Interviewer: The target is a bacterial DUF4258 domain-containing protein: MAFKMDDIKEALKKDKIKWSGHILTRMQQRGIKIKDIINCLSNGEIIEYYEDDYPYPSCLILGDTVDNKSIHVVCALEEDNIWMITAYYPSKSEWLDDLKTRRR

The starting minibinder is: NRLREIFYSFFSKIIRKIESGEPKFSILKDVGILELAFIRFAKKNGASDEEIDELLEEFDELYNSVKDFKSAEEIEKLLEKIVKLI

Modelled complex:
Amino acid sequence: MAFKMDDIKEALKKDKIKWSGHILTRMQQRGIKIKDIINCLSNGEIIEYYEDDYPYPSCLILGDTVDNKSIHVVCALEEDNIWMITAYYPSKSEWLDDLKTRRR
Amino acid sequence: NRLREIFYSFFSKIIRKIESGEPKFSILKDVGILELAFIRFAKKNGASDEEIDELLEEFDELYNSVKDFKSAEEIEKLLEKIVKLI
């Protein structure tokens, strides 16, 4: 079963969003703070599902930072937890202007 | 074991993506999923905080090498270092 945006929002309410300090540090080095990730998870949309990812299915979420910049966040489902995998500012070299459609 | 099966599946996938020129963050997603599998396996098997920190440092190096577009050969070398930690 694919997880849904409502599952991510529920995980946020229940403190079931997990990450390592190393993952957070990598995101912060790109100027993405934890508050930006939280805002993306609260109001974003899943734009790709990676249900074939083994051992953990994952998804790509498009949302906004607290400063209204578009970001991508990748989450994985591990048991009851949603794990933060990576976050980045999407590049127009890889994505069309909607930041949801991959360039060829 | 199961972690080694996951590792070699990801090894092949990561190298294939590098050689085919796939987007950087598609590859970094794979690195992140592999890292999570290693951390969860290590914790379930009683790894010390020091052992987990060593894993995370090796994954930082792998992460940065992919981010900086290092060669498939350099990435293979880093992956081989990582498998030795289990």
């Amino acid at each position: 079963m694919a997880f849904k945006m409502d599952d991510i929002k529920e995980a946020l309410k229940k403190d079931k969003i997990k990450w390592s300090g190393h993952i957070l540090t990598r995101m912060q080095q790109r100027g993405i703070k934890i508050k930006d990730i939280i805002n993306c998870l609260s109001n974003g949309e899943i734009i790709e599902y990676y249900e074939d990812d083994y051992p953990y299915p994952s998804c790509l979420i498009l949302g906004d930072t607290v400063d209204n910049k578009s970001i991508h966040v990748v989450c994985a489902l591990e048991e009851d937890n949603i794990w933060m995998i990576t976050a980045y500012y999407p590049s127009k070299s890889e994505w069309l202007d909607d930041l949801k459609t991959r360039r060829r | 074991n199961r972690l080694r099966e996951i590792f070699y599946s990801f090894f092949s996938k990561i190298i294939r993506k590098i050689e085919s020129g796939e987007p950087k963050f598609s590859i970094l997603k794979d690195v992140g999923i592999l890292e999570l599998a290693f951390i969860r396996f290590a914790k379930k098997n009683g790894a010390s905080d020091e052992e987990i920190d060593e894993l995370l440092e090796e994954f930082d190096e792998l992460y940065n090498s992919v981010k900086d577009f290092k060669s498939a050969e350099e990435i293979e070398k880093l992956l081989e270092k990582i498998v030795k930690l289990i």

All structures and binding effects discussed here are computed, not measured.

What does changing binder Phe25 to Lys do?

Designer: It is predicted to destabilize the complex. In helix 2, Phe25 rests against target Arg30 and Tyr88, while lysine keeps only Tyr88. A positive charge may be unwelcome so near Arg30.

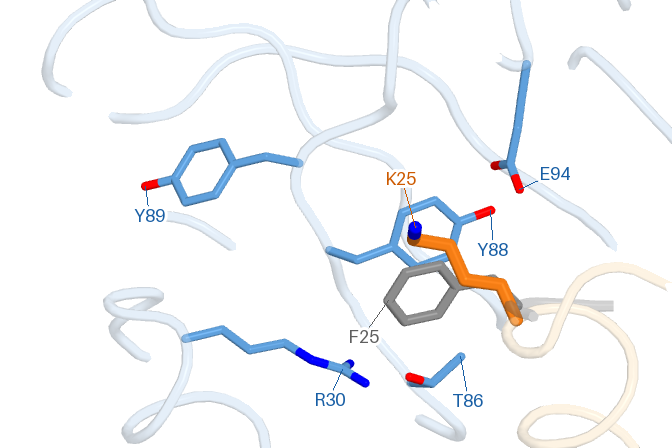
Phe25 to Lys near target Arg30 and Tyr88, with the old side chain gray, the new one orange and target residues blue. In every panel, a dashed line is a polar contact in that particular model; a bond that most other predictions lack is treated as absent in the text.

Interviewer: What about Ile6 to Val, Phe10 to Ala, Lys29 to Leu and Tyr63 to Asn?

Designer: Strong destabilization is predicted, and the binder cannot be placed reliably. In the incumbent, still the starting design, Ile6 and Phe10 in helix 1 meet target Tyr54, and Lys29 in helix 2 pairs with target Asp53. Losing bulk and charge could undermine both patches.

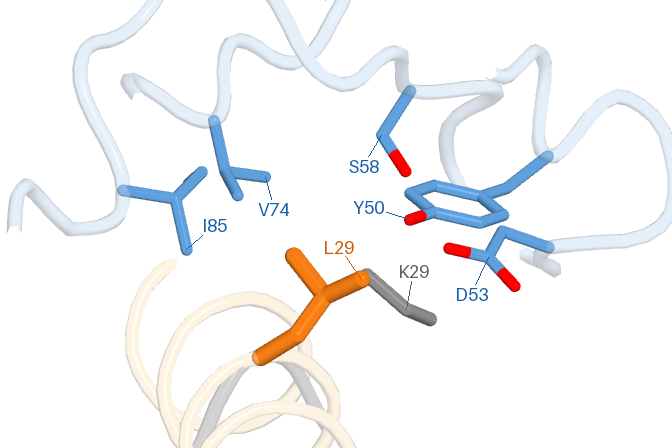
Lys29 to Leu, overlaid on the earlier pose, near target Tyr50, Asp53 and Val74.

Interviewer: And Tyr63 to Phe alone?

Designer: That edit is predicted to destabilize the complex. From helix 3, Tyr63 lies against target Arg26 and hydrogen-bonds to target Arg30. Phenylalanine touches both but lacks the hydroxyl, suggesting that the hydrogen bond contributes.

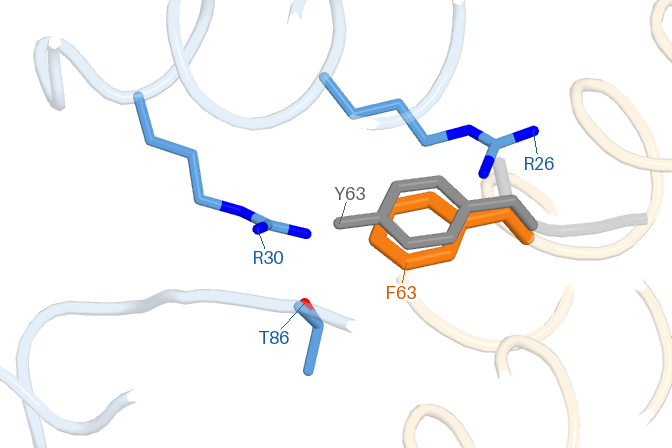
Tyr63 to Phe beside target Arg26 and Arg30.

Interviewer: How do Ile6 to Lys, Arg40 to Tyr and Asp60 to Thr fare?

Designer: They are predicted to destabilize the complex greatly, leaving its geometry uncertain. The incumbent has salt bridges from Arg40 in helix 2 to target Glu78, and from Asp60 in helix 3 to target Arg26. Neutral replacements cannot form these, which may explain the result.

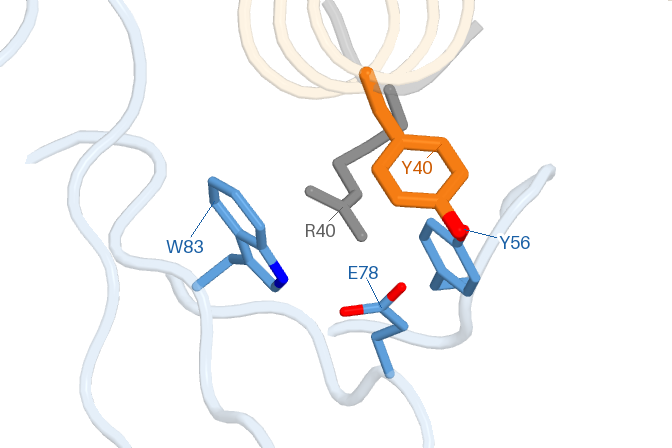
Arg40 to Tyr near target Glu78 and Trp83.

Interviewer: What follows from Ile6 to Tyr, Lys29 to Leu, Asp60 to Thr and Lys67 to Tyr?

Designer: The prediction is a much less stable complex, with no dependable arrangement. Lys67 only grazes target Arg30 in the incumbent, so removing the charges that pair with target Asp53 and Arg26 seems a likelier cause, though no edit is isolated.

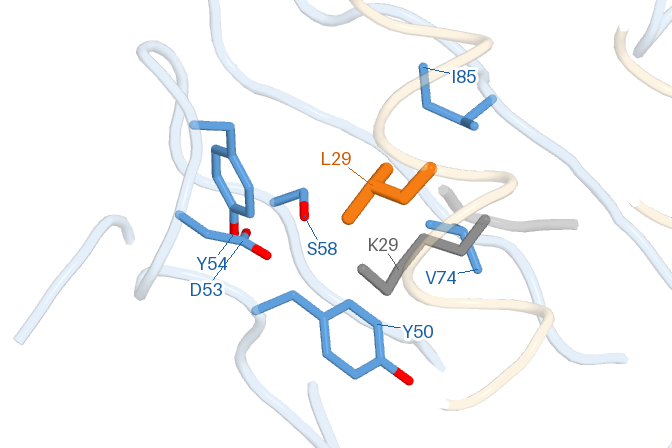
Lys29 to Leu among target Tyr50, Asp53 and Val74.

Interviewer: What about Ser9 to His?

Designer: This is predicted to stabilize the complex, and the design becomes the incumbent. Ser9 in helix 1 has no lasting target contact, whereas histidine hydrogen-bonds to the backbone of target Asp52 and leans on target Tyr54. Its longer, polar side chain seems to suit that loop, where binder Phe10 and Lys13 also gain contacts.

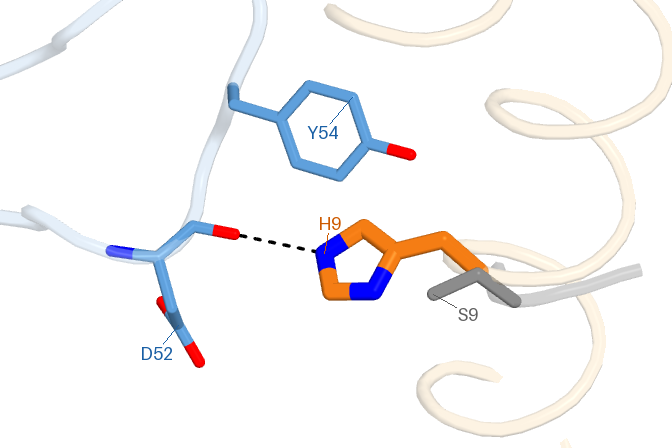
Ser9 to His beside target Asp52 and Tyr54.

Interviewer: And Ile15 to Val, Phe25 to Pro and Lys67 to Glu?

Designer: Together they are predicted to stabilize the complex, and all carry forward. Glu67 in helix 3 gains a salt bridge to target Arg30. Pro25 gives up that arginine but keeps target Tyr88, and position 15 stays out of contact. The new charge pair is a plausible contributor, but the credit cannot be separated.

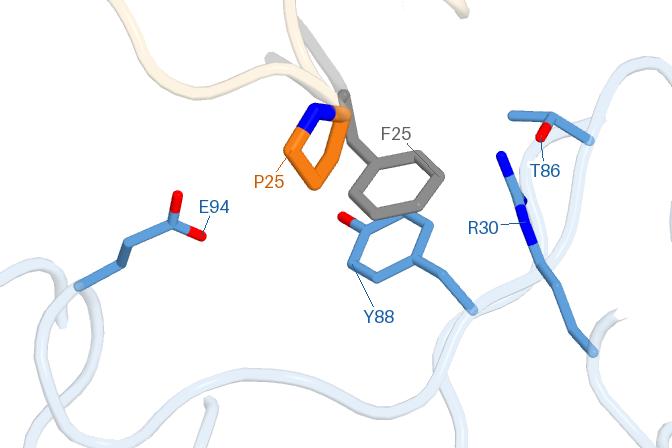
Phe25 to Pro near target Arg30 and Tyr88.

Interviewer: How about Glu5 to Met, His9 to Ala, Lys29 to Gly and Glu35 to Met?

Designer: A large destabilization is predicted, without a trustworthy pose. The edits remove the histidine that grips the target loop and the charges facing target Asp53 and Arg26. Glycine might also loosen helix 2.

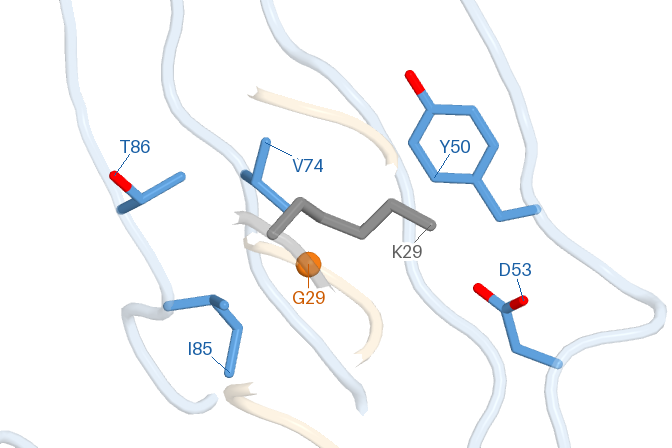
Lys29 to Gly near target Tyr50, Asp53 and Val74.

Interviewer: What happens with Lys29 to Asn, Ala37 to Met and Tyr63 to Arg?

Designer: These are predicted to destabilize the complex severely, and the new contacts are unclear. Asparagine lacks lysine's charge and its long reach along target Tyr50 and Val74. Methionine may crowd target Tyr56, while arginine could repel target Arg26 and Arg30.

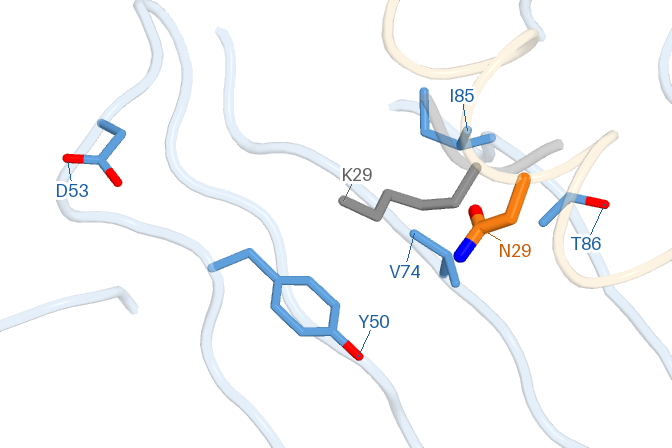
Lys29 to Asn beside target Tyr50, Asp53 and Val74.

Interviewer: And Pro23 to Trp, Leu36 to Phe and Lys44 to Ile?

Designer: Predicted stability falls sharply, and the binder finds no convincing position. In helix 2 of the incumbent, Leu36 nestles among target Tyr56, Trp83 and Ile85, where phenylalanine may not fit. Isoleucine also cannot replace Lys44's salt bridges to target Glu78 and Glu79.

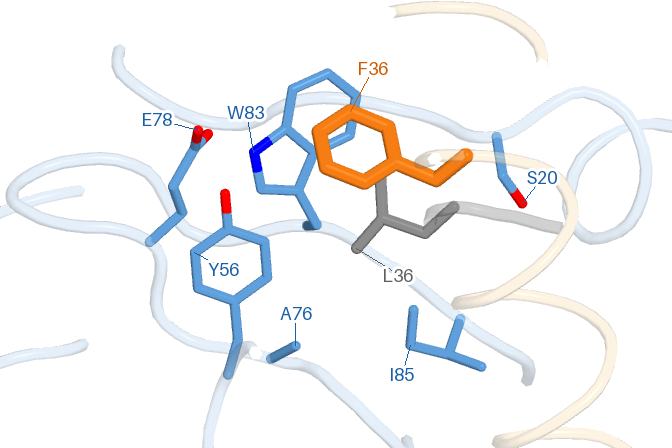
Leu36 to Phe among target Tyr56, Trp83 and Ile85.

Interviewer: What does Tyr63 to Leu do?

Designer: It is predicted to destabilize the complex strongly. Leucine still touches target Arg26 but cannot hydrogen-bond to target Arg30. Binder Glu35 also loses its bridge to Arg26, and binder Glu5 and His9 lose target Tyr54, so the cost may extend across the interface.

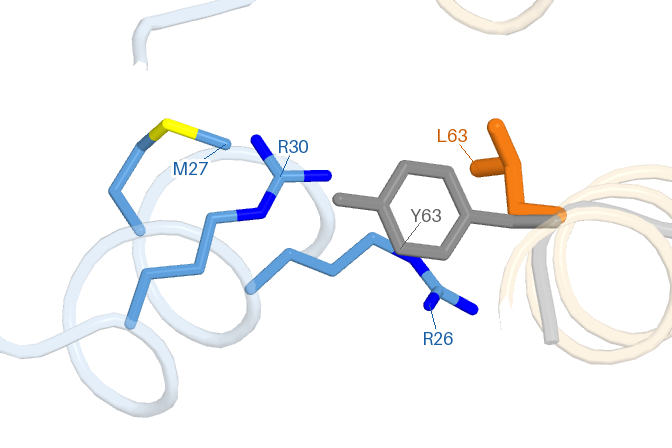
Tyr63 to Leu near target Arg26, Met27 and Arg30.

Interviewer: What about Phe10 to Tyr, Phe11 to Tyr, Ser26 to Asp and Tyr63 to Leu?

Designer: The combination is predicted to stabilize the complex and becomes the incumbent. Tyr10 keeps phenylalanine's contact with target Asp53 and adds hydrogen bonds to it and to the backbone of target Tyr54. Position 26, previously unengaged, pairs with target Arg102, while Tyr11 has no steady partner. Leu63 again loses target Arg30, so the other edits together appear to outweigh its cost.

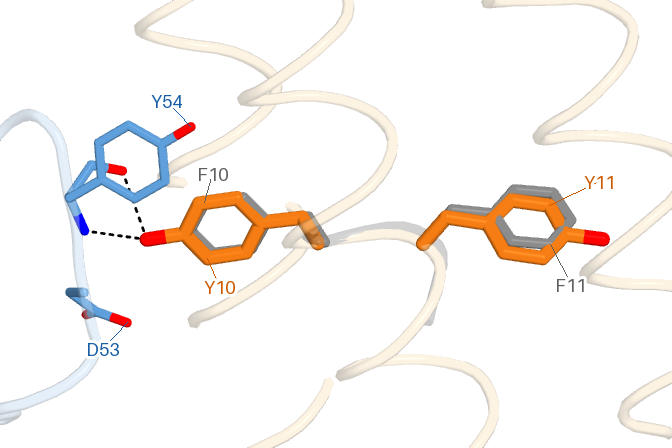
Phe10 to Tyr and Phe11 to Tyr, with target Asp53 and Tyr54.

Interviewer: How do Tyr10 to Phe, Leu36 to Glu, Ala37 to Arg and Asp60 to Gly fare?

Designer: They are predicted to destabilize the complex greatly. The binder shifts, Ile6 and Phe10 leave the target loop, and Gly60 loses aspartate's bonds to target His22 and Arg26. Glu36 retains only target Trp83, suggesting that charge suits this nonpolar patch poorly.

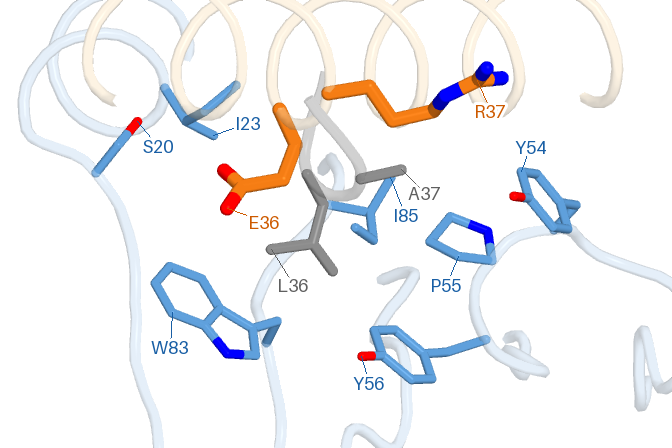
Leu36 to Glu and Ala37 to Arg near target Tyr54, Pro55 and Trp83.

Interviewer: And Tyr10 to Phe, Pro23 to Gln, Leu36 to Asp and Ala37 to Met?

Designer: Severe destabilization is predicted. In a shifted pose, Gln23 hydrogen-bonds to target Arg102 and Asp36 to target Tyr56. These gains apparently cannot repay the loss of leucine's nonpolar contacts and the hold of Ile6 and Tyr10 on the target loop.

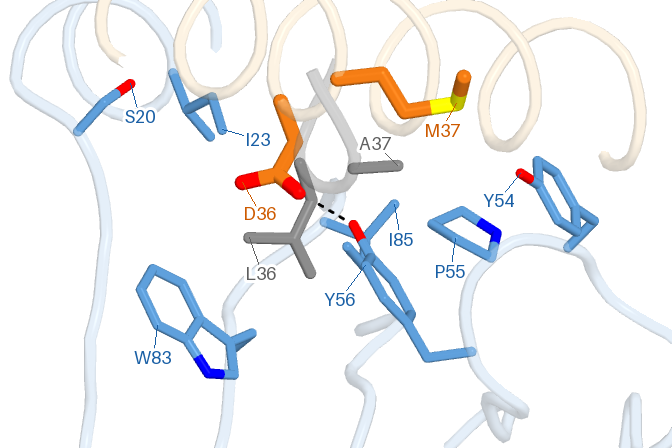
Leu36 to Asp and Ala37 to Met near target Tyr54, Pro55 and Tyr56.

Interviewer: What about Leu36 to Met alone?

Designer: That is predicted to destabilize the complex. Methionine keeps leucine's partners and also reaches target Ala76, but binder Ala37 loses target Tyr56, and salt bridges from binder Arg40 and Lys44 are disrupted. The longer chain may displace its neighbors.

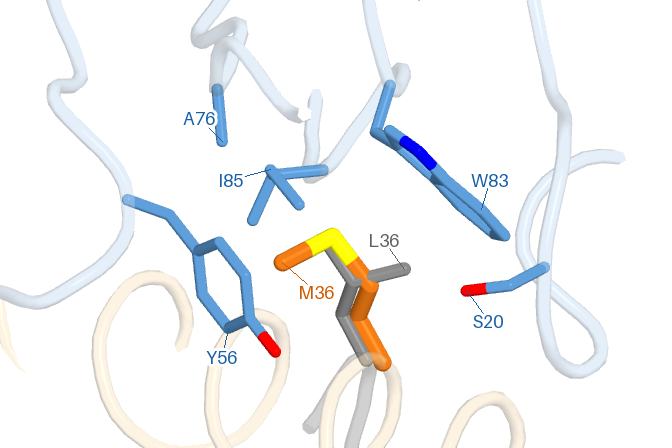
Leu36 to Met among target Tyr56, Ala76, Trp83 and Ile85.

Interviewer: And Ala37 to Pro?

Designer: The complex is predicted to be far less stable. Contact with target Tyr56 persists, but binder Arg40 leaves target Trp83 and binder Lys44 loses target Glu78. Proline lacks a backbone amide hydrogen and probably distorts the middle of helix 2, unlike Pro25 near its start.

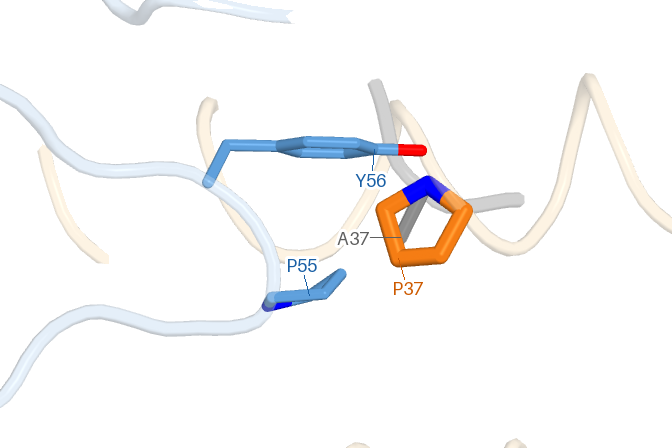
Ala37 to Pro beside target Pro55 and Tyr56.

Interviewer: What comes of Glu5 to Asp, Pro23 to Ala, Leu28 to Val and Arg40 to Asp?

Designer: This design is predicted to destabilize the complex strongly. Arg40 lies along target Trp83 and pairs with target Glu78 and Glu79. Aspartate instead hydrogen-bonds to target Tyr56 and brings a negative charge near Glu78. Repulsion may contribute, as may the loss of binder His9's loop contacts.

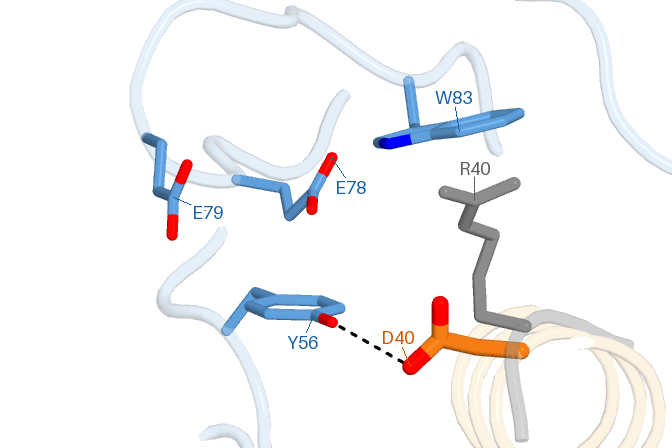
Arg40 to Asp near target Tyr56, Glu78, Glu79 and Trp83.

Interviewer: How about Asp26 to Leu, Lys29 to Arg and Ala37 to Leu?

Designer: A large drop in stability is predicted, with the binding mode unresolved. Leu26 cannot form a salt bridge with target Arg102, and Leu37 may crowd target Tyr56. Arg29 preserves the charge, but its own effect is unknown.

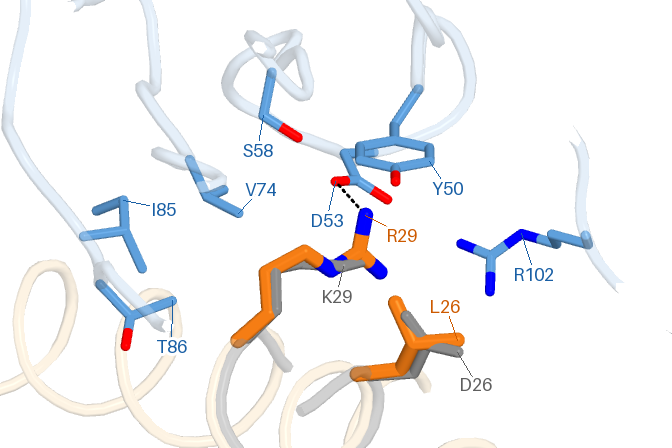
Lys29 to Arg and Asp26 to Leu, with target Tyr50, Asp53 and Arg102.

Interviewer: And Lys29 to Phe, Glu35 to Lys and Leu36 to Lys?

Designer: These are predicted to destabilize the complex greatly, and no reliable placement emerges. They remove a charge paired with target Asp53, reverse one paired with target Arg26, and introduce one at the nonpolar patch around target Trp83. Any of these could hurt.

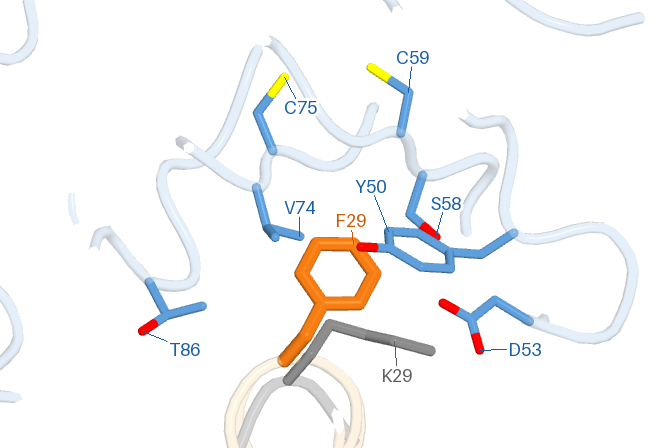
Lys29 to Phe, overlaid on the earlier pose, near target Tyr50, Asp53 and Val74.

Interviewer: Which design is best overall?

Designer: The incumbent, carrying Ser9 to His, Phe10 to Tyr, Phe11 to Tyr, Ile15 to Val, Phe25 to Pro, Ser26 to Asp, Tyr63 to Leu and Lys67 to Glu. Its interface is modelled confidently, and its complex is predicted to be far more stable than the starting one.

Its sequence is: NRLREIFYHYYSKIVRKIESGEPKPDILKDVGILELAFIRFAKKNGASDEEIDELLEEFDELLNSVEDFKSAEEIEKLLEKIVKLI

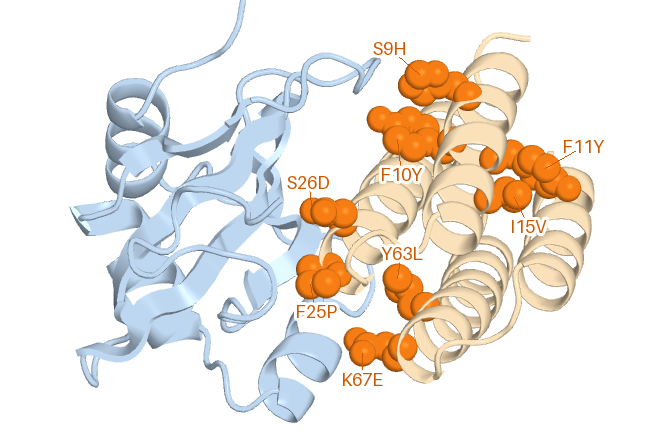
The final complex, with the target pale blue, the binder pale orange and side chains that differ from the start as orange spheres.

Interviewer: What does this target want from a binder?

Designer: The predictions favor a snug nonpolar center on helix 2, with Ile33, Leu36 and a small Ala37 against the patch formed by target Tyr56, Trp83 and Ile85. On helix 1, they favor nonpolar Ile6 and rings that can hydrogen-bond, His9 and Tyr10, along the target loop from Asp52 to Pro55.

Around these, they favor complementary charges. Binder Lys13 and Lys29 meet target Asp53, while binder Arg40 and Lys44 meet target Glu78 and Glu79. The target's arginines take acidic partners: binder Glu35 and Asp60 for Arg26, Glu67 for Arg30, and Asp26 for Arg102. Support for these pairs comes from grouped edits and modelled contacts, so their individual worth is uncertain.

The predictions argue against lysine at binder position 25, methionine at 36 and proline at 37, and, less directly, against charge at 36 or removing the salt bridges. At 63 they prefer tyrosine when nothing else changes, with leucine carried only alongside other edits.